# Designing a minibinder against a Zn-ribbon motif protein

The binder covered a patch of strands and loops on its target, a Zn-ribbon motif protein. Lysines and arginines lay across this surface, alongside glycines and a few hydrophobic side chains.

Target sequence: MAKPNKKGPTKTVDVLCAGCKTQLFKYRKGGKGALVKCFKERITKDFTNEPCICPQCKVQFARDTLVRGTPAYKMIGGKVTAK

Starting minibinder, 94 residues: SSPLHRRIVRLLDRADARMEETQDMINQLQYRFPGSRRVRRLKRKVANVNDQLDYIDAIFEQGGSPQEMLRRIRRFRRDGRRVRRLLRRKLRSQ

The two are predicted to dock like this:
Amino acid sequence: MAKPNKKGPTKTVDVLCAGCKTQLFKYRKGGKGALVKCFKERITKDFTNEPCICPQCKVQFARDTLVRGTPAYKMIGGKVTAK
Amino acid sequence: SSPLHRRIVRLLDRADARMEETQDMINQLQYRFPGSRRVRRLKRKVANVNDQLDYIDAIFEQGGSPQEMLRRIRRFRRDGRRVRRLLRRKLRSQ
């Protein structure tokens, strides 16, 4: 039985704290642009201990939010990089 | 959902993509021109445009006025286009 086409992004990126380079997430990124909104359902691995807070340097890198009903992080500009 | 609601959802999806593009452009400028006063000013303009979108998102989540959202979306698009023009001009400069 053939499965339907996969839905969602096909590439996983590492999301790092911009200041201390500690890895925060592995994330299935769909678009080409910078990560501005990070959907929680696309986080494949979470290395944080506390939501929105870098586990190493304790900087806040995001705010908790909803994007049209879907749980997400709103990333604070300049606080994360994705590679 | 209503045709107006669906239109607003589509506009906000496009706004998210435009915001990602805009943030990518300022990230490139910060990498190329570290410490530039002009780039710091452009970063503030990008942040202001992002704040406009955050406010629209908040209106949407609270079930706020479709007419207010449409007005603010138009402003966001206008201001975003202007900021992206400035960013592209700086990205082309040597």

At the start, binder helix 1 ran from target R68, past K37, to G33, A34 and V36. Helix 2 also met target K37 and R68, and reached target R63, L66 and K74.

All structures and effects described here were computed by interface prediction, not measured. In each round a script applied one or two swaps to the parent, meaning the best design up to that point.

## Round 1: D13L+L53F

D13L+L53F came out far behind the starting design in the prediction. Binder D13, on helix 1, had formed a salt bridge with target R68, while L53, on helix 2, only grazed target K37. The variant could not be placed reliably. Losing the charge pair was a plausible cause, though this round did not separate the swaps.

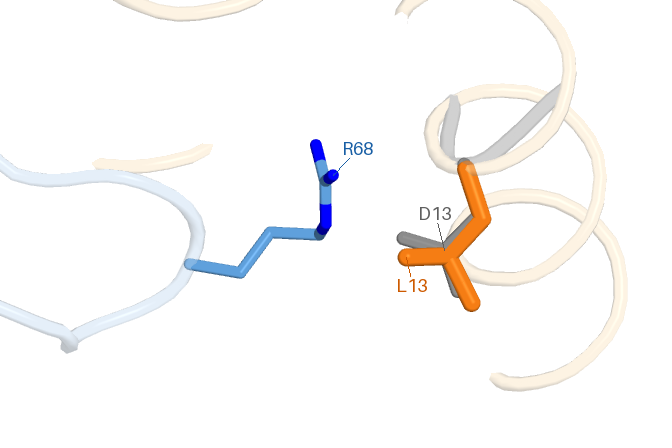
D13L overlaid on the parent's pose beside target R68, with the old side chain in gray, the new one in orange and the target in blue. Dashes in these pictures mark polar contacts in a single prediction; the description keeps to bonds found in a majority of the models.

## Round 2: L12R

L12R brought a large predicted loss. Binder L12, on helix 1, had rested against target R68, and the model found no dependable arrangement for the variant. An arginine here probably put like charges too close together.

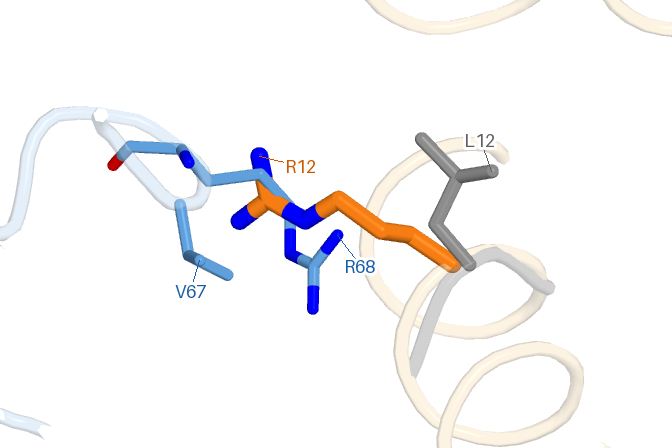
L12R overlaid on the parent's pose, with target V67 and R68.

## Round 3: L11K+N27D

With L11K+N27D, computed binding went up, and the variant became the parent. Both swaps lay on helix 1. Position 11 had no lasting target contact before or after. Binder N27 had brushed target A34, and D27 brushed G78 as well. Elsewhere, binder E61 gained packing against target R68. An extra acid may have suited the basic surface, but neither swap could be credited alone.

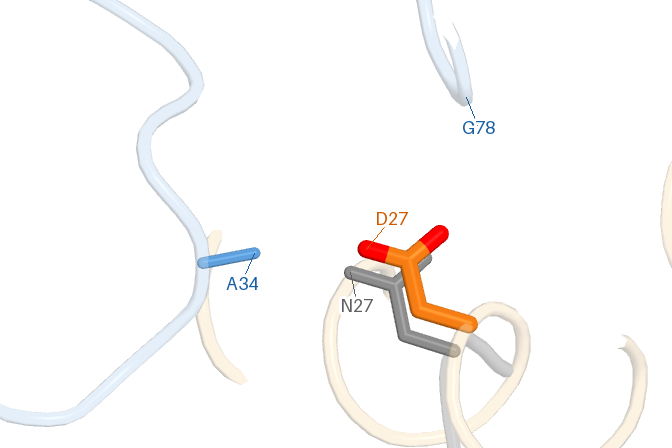
N27D with target A34 and G78.

## Round 4: F60G

F60G ranked far worse than the new parent. The ring of binder F60, on helix 2, had lain against target R68, and without it the binder's placement became uncertain. Glycine offered no side chain to support the arginine and may also have loosened the helix.

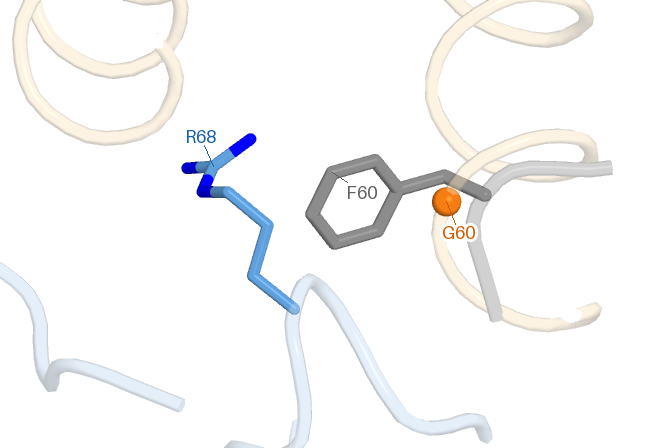
F60G with target R68.

## Round 5: E20H+D57K

Computed binding fell sharply with E20H+D57K. Binder E20, on helix 1, had fitted against target G33, A34 and V36, with a backbone-to-backbone hydrogen bond to A34. Binder D57, on helix 2, had formed salt bridges with target K37 and R68. No trustworthy complex emerged. Reversing the charge at 57 likely caused repulsion, although the histidine may have contributed.

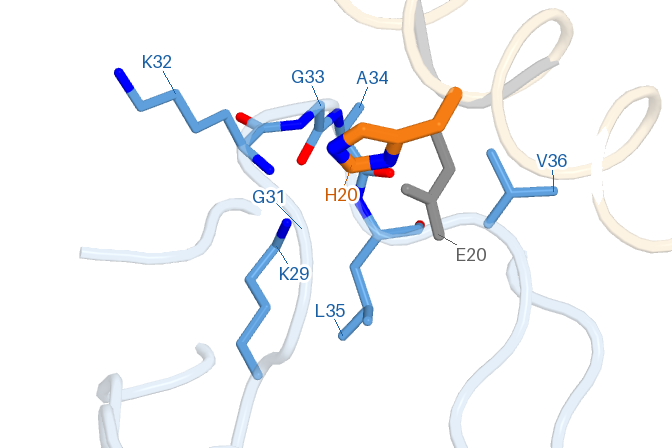
E20H overlaid on the parent's pose, with target residues including G33, A34 and V36.

## Round 6: L12N

L12N came out far behind in the prediction. Leucine's contact with target R68 gave way to an unresolved interface. Since a neutral polar residue had now fared as poorly as arginine, binder position 12 seemed to need hydrophobic bulk.

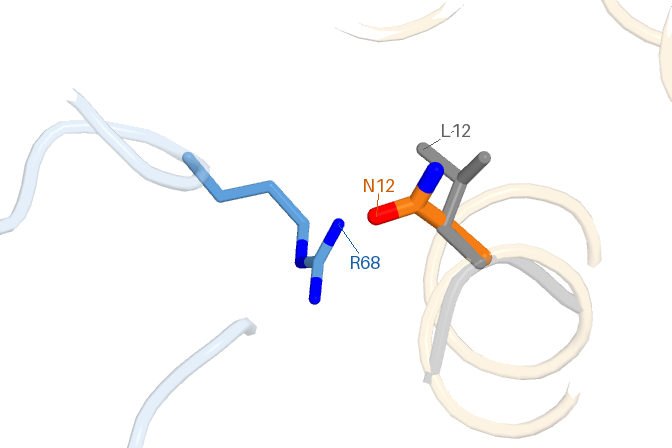
L12N overlaid on the parent's pose, with target R68.

## Round 7: E20L+E61D

E20L+E61D produced a large predicted loss. Binder E20 had sat against target G33, A34 and V36. On helix 2, E61 had leaned on target L66 and R68 and hydrogen-bonded to the backbone of R68 and G69. With both sites altered and no reliable structure, the cause stayed open.

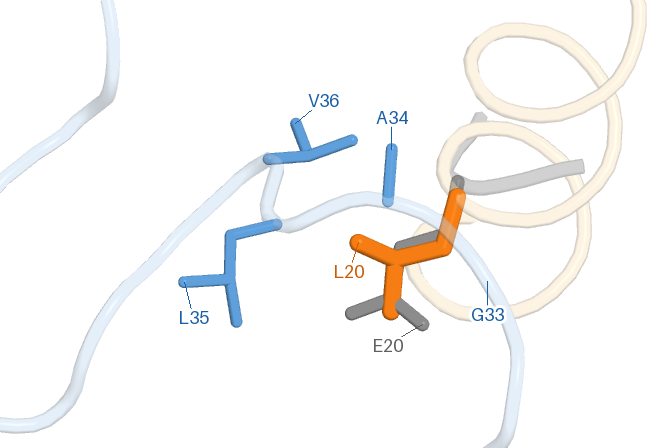
E20L with target G33, A34, L35 and V36.

## Round 8: L53F+I59M

L53F+I59M ranked better and was carried forward. On helix 2, F53 only skimmed target K37, as leucine had, and position 59 held no stable target contact with either side chain. Binder D16 lost its packing against target K37 but kept the salt bridge. These contacts did not explain the gain, though tolerance of F53 pointed toward D13L as the trouble in round 1.

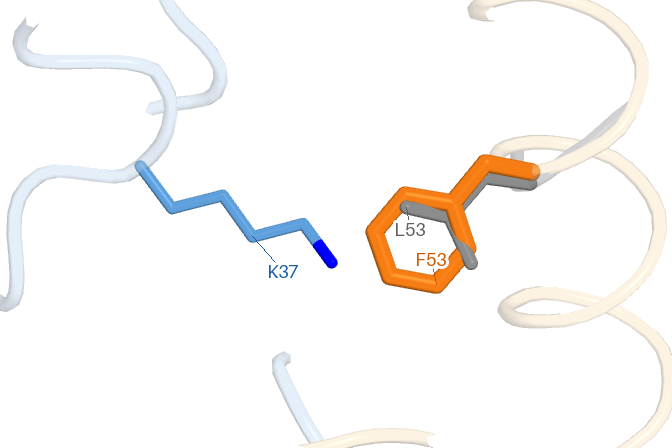
L53F with target K37.

## Round 9: D16N+Q23K

D16N+Q23K sent computed binding far down. On helix 1, D16 had paired with the charges of target K37 and R68, and Q23 had covered target A34 and V36. The model could not settle on a placement. Removing an acid and adding a base both plausibly worked against this positive surface.

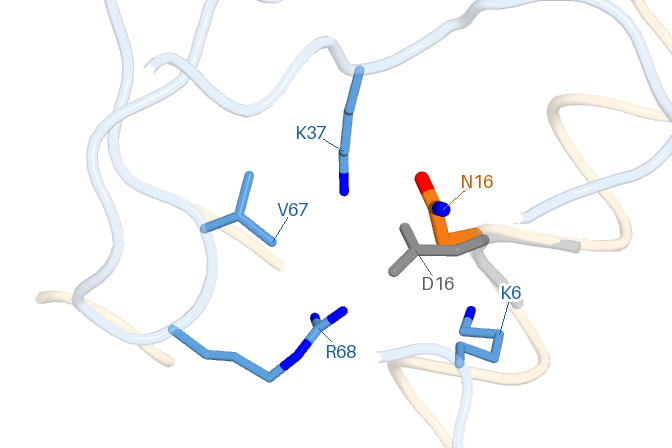
D16N overlaid on the parent's pose, with target K6, K37, V67 and R68.

## Round 10: V9T+E20L

V9T+E20L ranked far worse. Binder V9, on helix 1, had touched target R68, and E20 had lain over target G33, A34 and V36. The variant's contacts were too uncertain to read. E20L had now appeared in two large losses, but never alone, and threonine's added polarity may also have mattered.

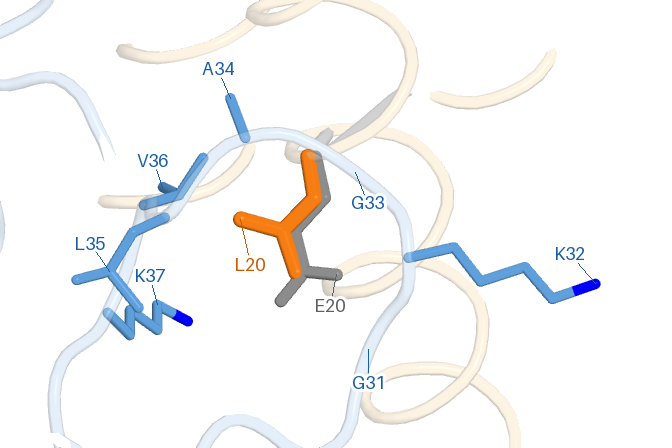
E20L overlaid on the parent's pose, with target G31 through K37.

## Round 11: D13Q

D13Q alone gave a large predicted loss. Binder D13 had held target R68 in a salt bridge, and the glutamine variant yielded no convincing complex. Glutamine is polar but longer and uncharged, which suggested that the short acid itself mattered.

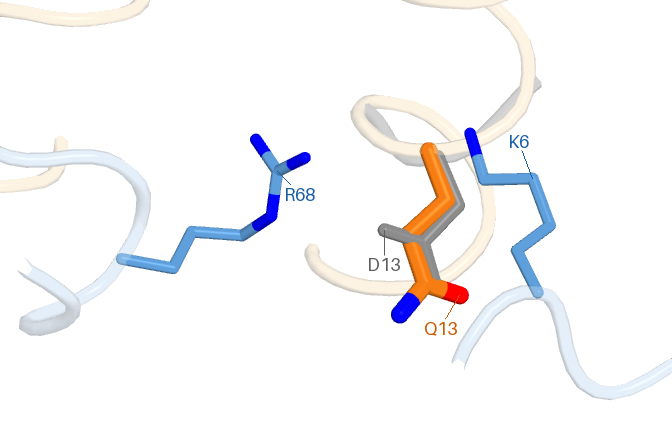
D13Q overlaid on the parent's pose, with target K6 and R68.

## Round 12: V9A+N50A

The prediction put V9A+N50A far behind the parent. Binder V9 had flanked target R68, and N50, on helix 2, had hydrogen-bonded to target K74. Alanine trimmed the first side chain and removed the second's amide. Either change could have accounted for the poorly defined complex that resulted.

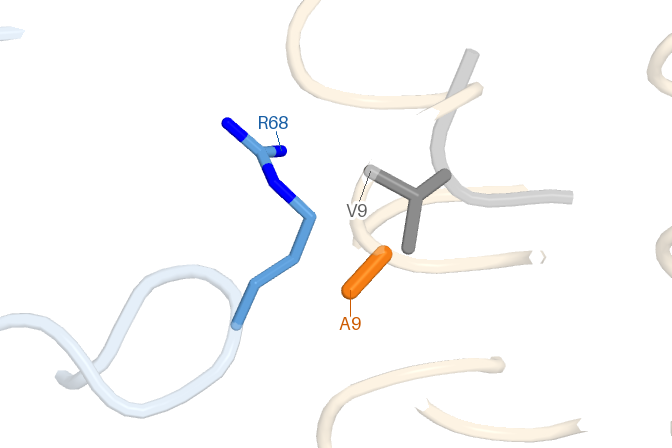
V9A with target R68.

## Round 13: E61V

Computed binding dropped steeply with E61V. Binder E61 had combined packing against target L66 and R68 with hydrogen bonds to the backbone of R68 and G69. The variant had no clear placement, perhaps because valine's branched, nonpolar side chain could not hydrogen-bond to that backbone.

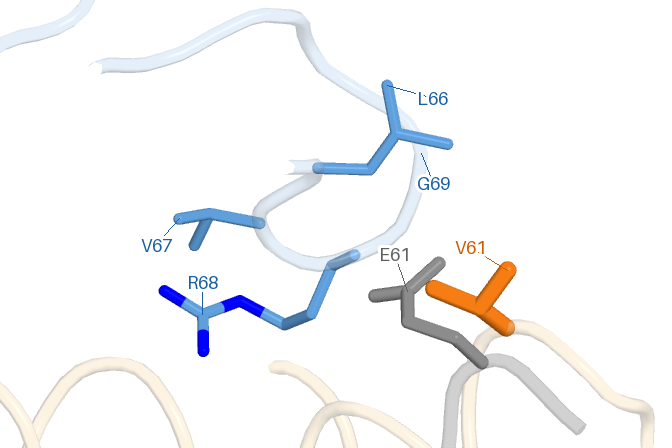
E61V with target L66, V67, R68 and G69.

## Round 14: D16N+D57G

D16N+D57G ranked far worse. Binder D16 and D57 had reached from separate helices to form salt bridges with target K37 and R68. Without these acids the model could not seat the binder reliably. Lost charge pairing was the likely reason, possibly compounded by glycine weakening helix 2.

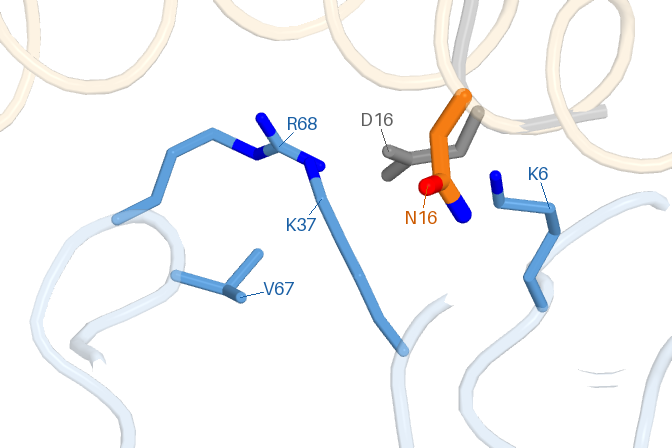
D16N overlaid on the parent's pose, near target K6, K37, V67 and R68.

## Round 15: D16S+Q23R

A large predicted loss followed D16S+Q23R. Serine removed the charge that binder D16 had offered target K37 and R68, while arginine put a bulky cation where Q23 had met target A34 and V36. The interface was again unresolved. As in round 9, a more positive binder face seemed unfavorable, with each swap's share unknown.

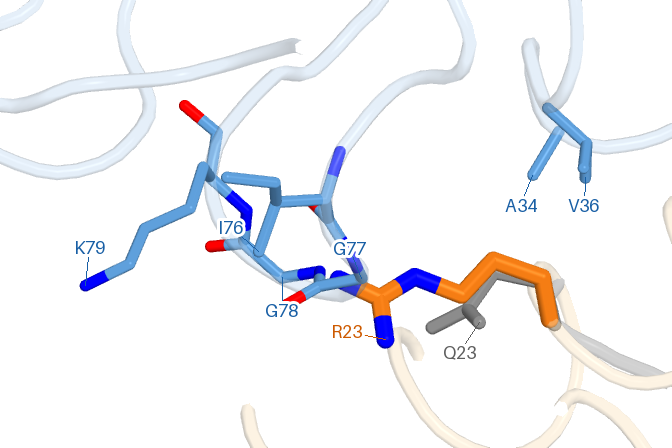
Q23R overlaid on the parent's pose, with target A34, V36 and I76 through K79.

## Round 16: V9Y

V9Y came out far behind in the prediction. Tyrosine still lay against target R68, as valine had. However, binder D54 lost its salt bridge to target R63, and binder E61 lost its packing against target R68. The larger ring may have shifted the binder enough to disturb helix 2's contacts.

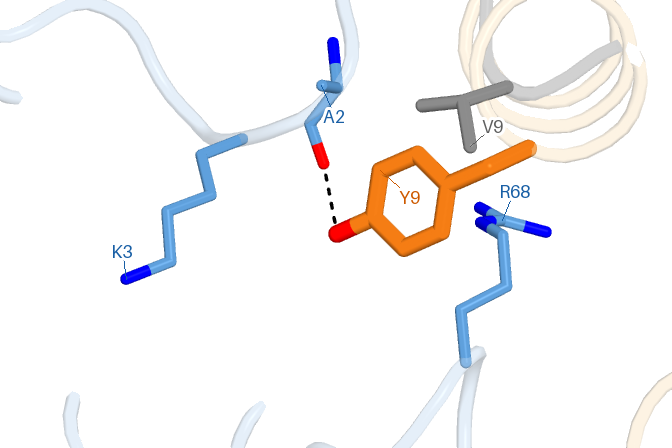
V9Y with target A2, K3 and R68.

## Round 17: E61N

E61N brought a predicted gain and entered the parent. Glutamate's packing against target L66 and R68, and its hydrogen bonds to the backbone of R68 and G69, gave way to hydrogen bonding with the backbone of L66. Set beside E61V, this suggested that binder position 61 needed a polar group able to engage the target backbone, rather than charge or length.

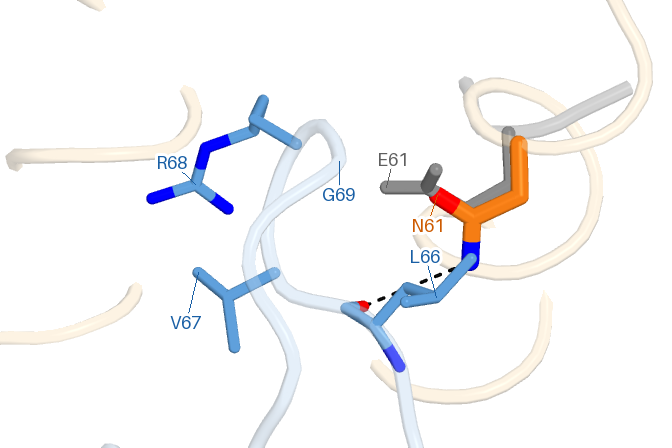
E61N with target L66, V67, R68 and G69.

## Round 18: Q28R+F53L

Q28R+F53L came out ahead in the prediction and was kept. Position 28, on helix 1, made no persistent target contact with either residue. Binder F53 had lightly touched target K37 and R68, whereas the restored leucine grazed only K37. Binder D16 regained its packing against target K37, which may have helped, but the swaps were not tested separately.

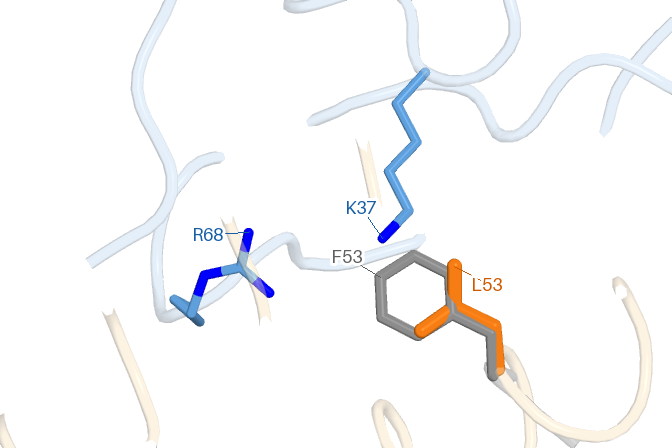
F53L with target K37 and R68.

## The resulting design

The round 18 variant was the best overall and ranked far better than the start, with a confidently predicted interface. It carried L11K+N27D+Q28R+I59M+E61N.

Final sequence: SSPLHRRIVRKLDRADARMEETQDMIDRLQYRFPGSRRVRRLKRKVANVNDQLDYIDAMFNQGGSPQEMLRRIRRFRRDGRRVRRLLRRKLRSQ

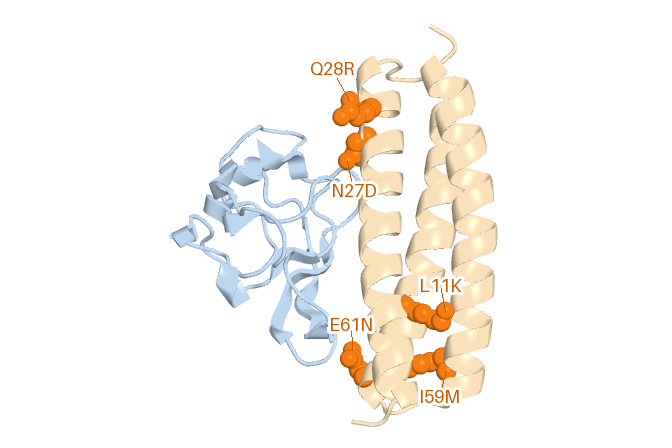
The whole final complex, with the target in pale blue, the binder in pale orange and side chains that differ from the start as orange spheres.

## What this target wanted from a binder

The predictions favored acids at binder positions 13, 16 and 57, all paired with target R68 and the latter two also with K37. They also favored hydrophobic support around target R68: a compact valine at binder position 9, leucine at 12 and an aromatic ring at 60. Single swaps supported positions 9, 12, 13 and 60, while the evidence for 16 and 57 came only from paired swaps. At 61, the preferred residue was asparagine, hydrogen-bonded to the target backbone.

The best design also retained E20, Q23 and D24 against the target's G33 to V36 stretch, N50 bonded to target K74, and D54 paired with target R63 and K74. None of these was tested alone.

The predictions disfavored removing the central acids, adding positive charge to the contact face, and placing a polar residue at 12, tyrosine at 9, glycine at 60 or valine at 61. Apart from E61N, predicted gains came from paired swaps at positions with little or no target contact.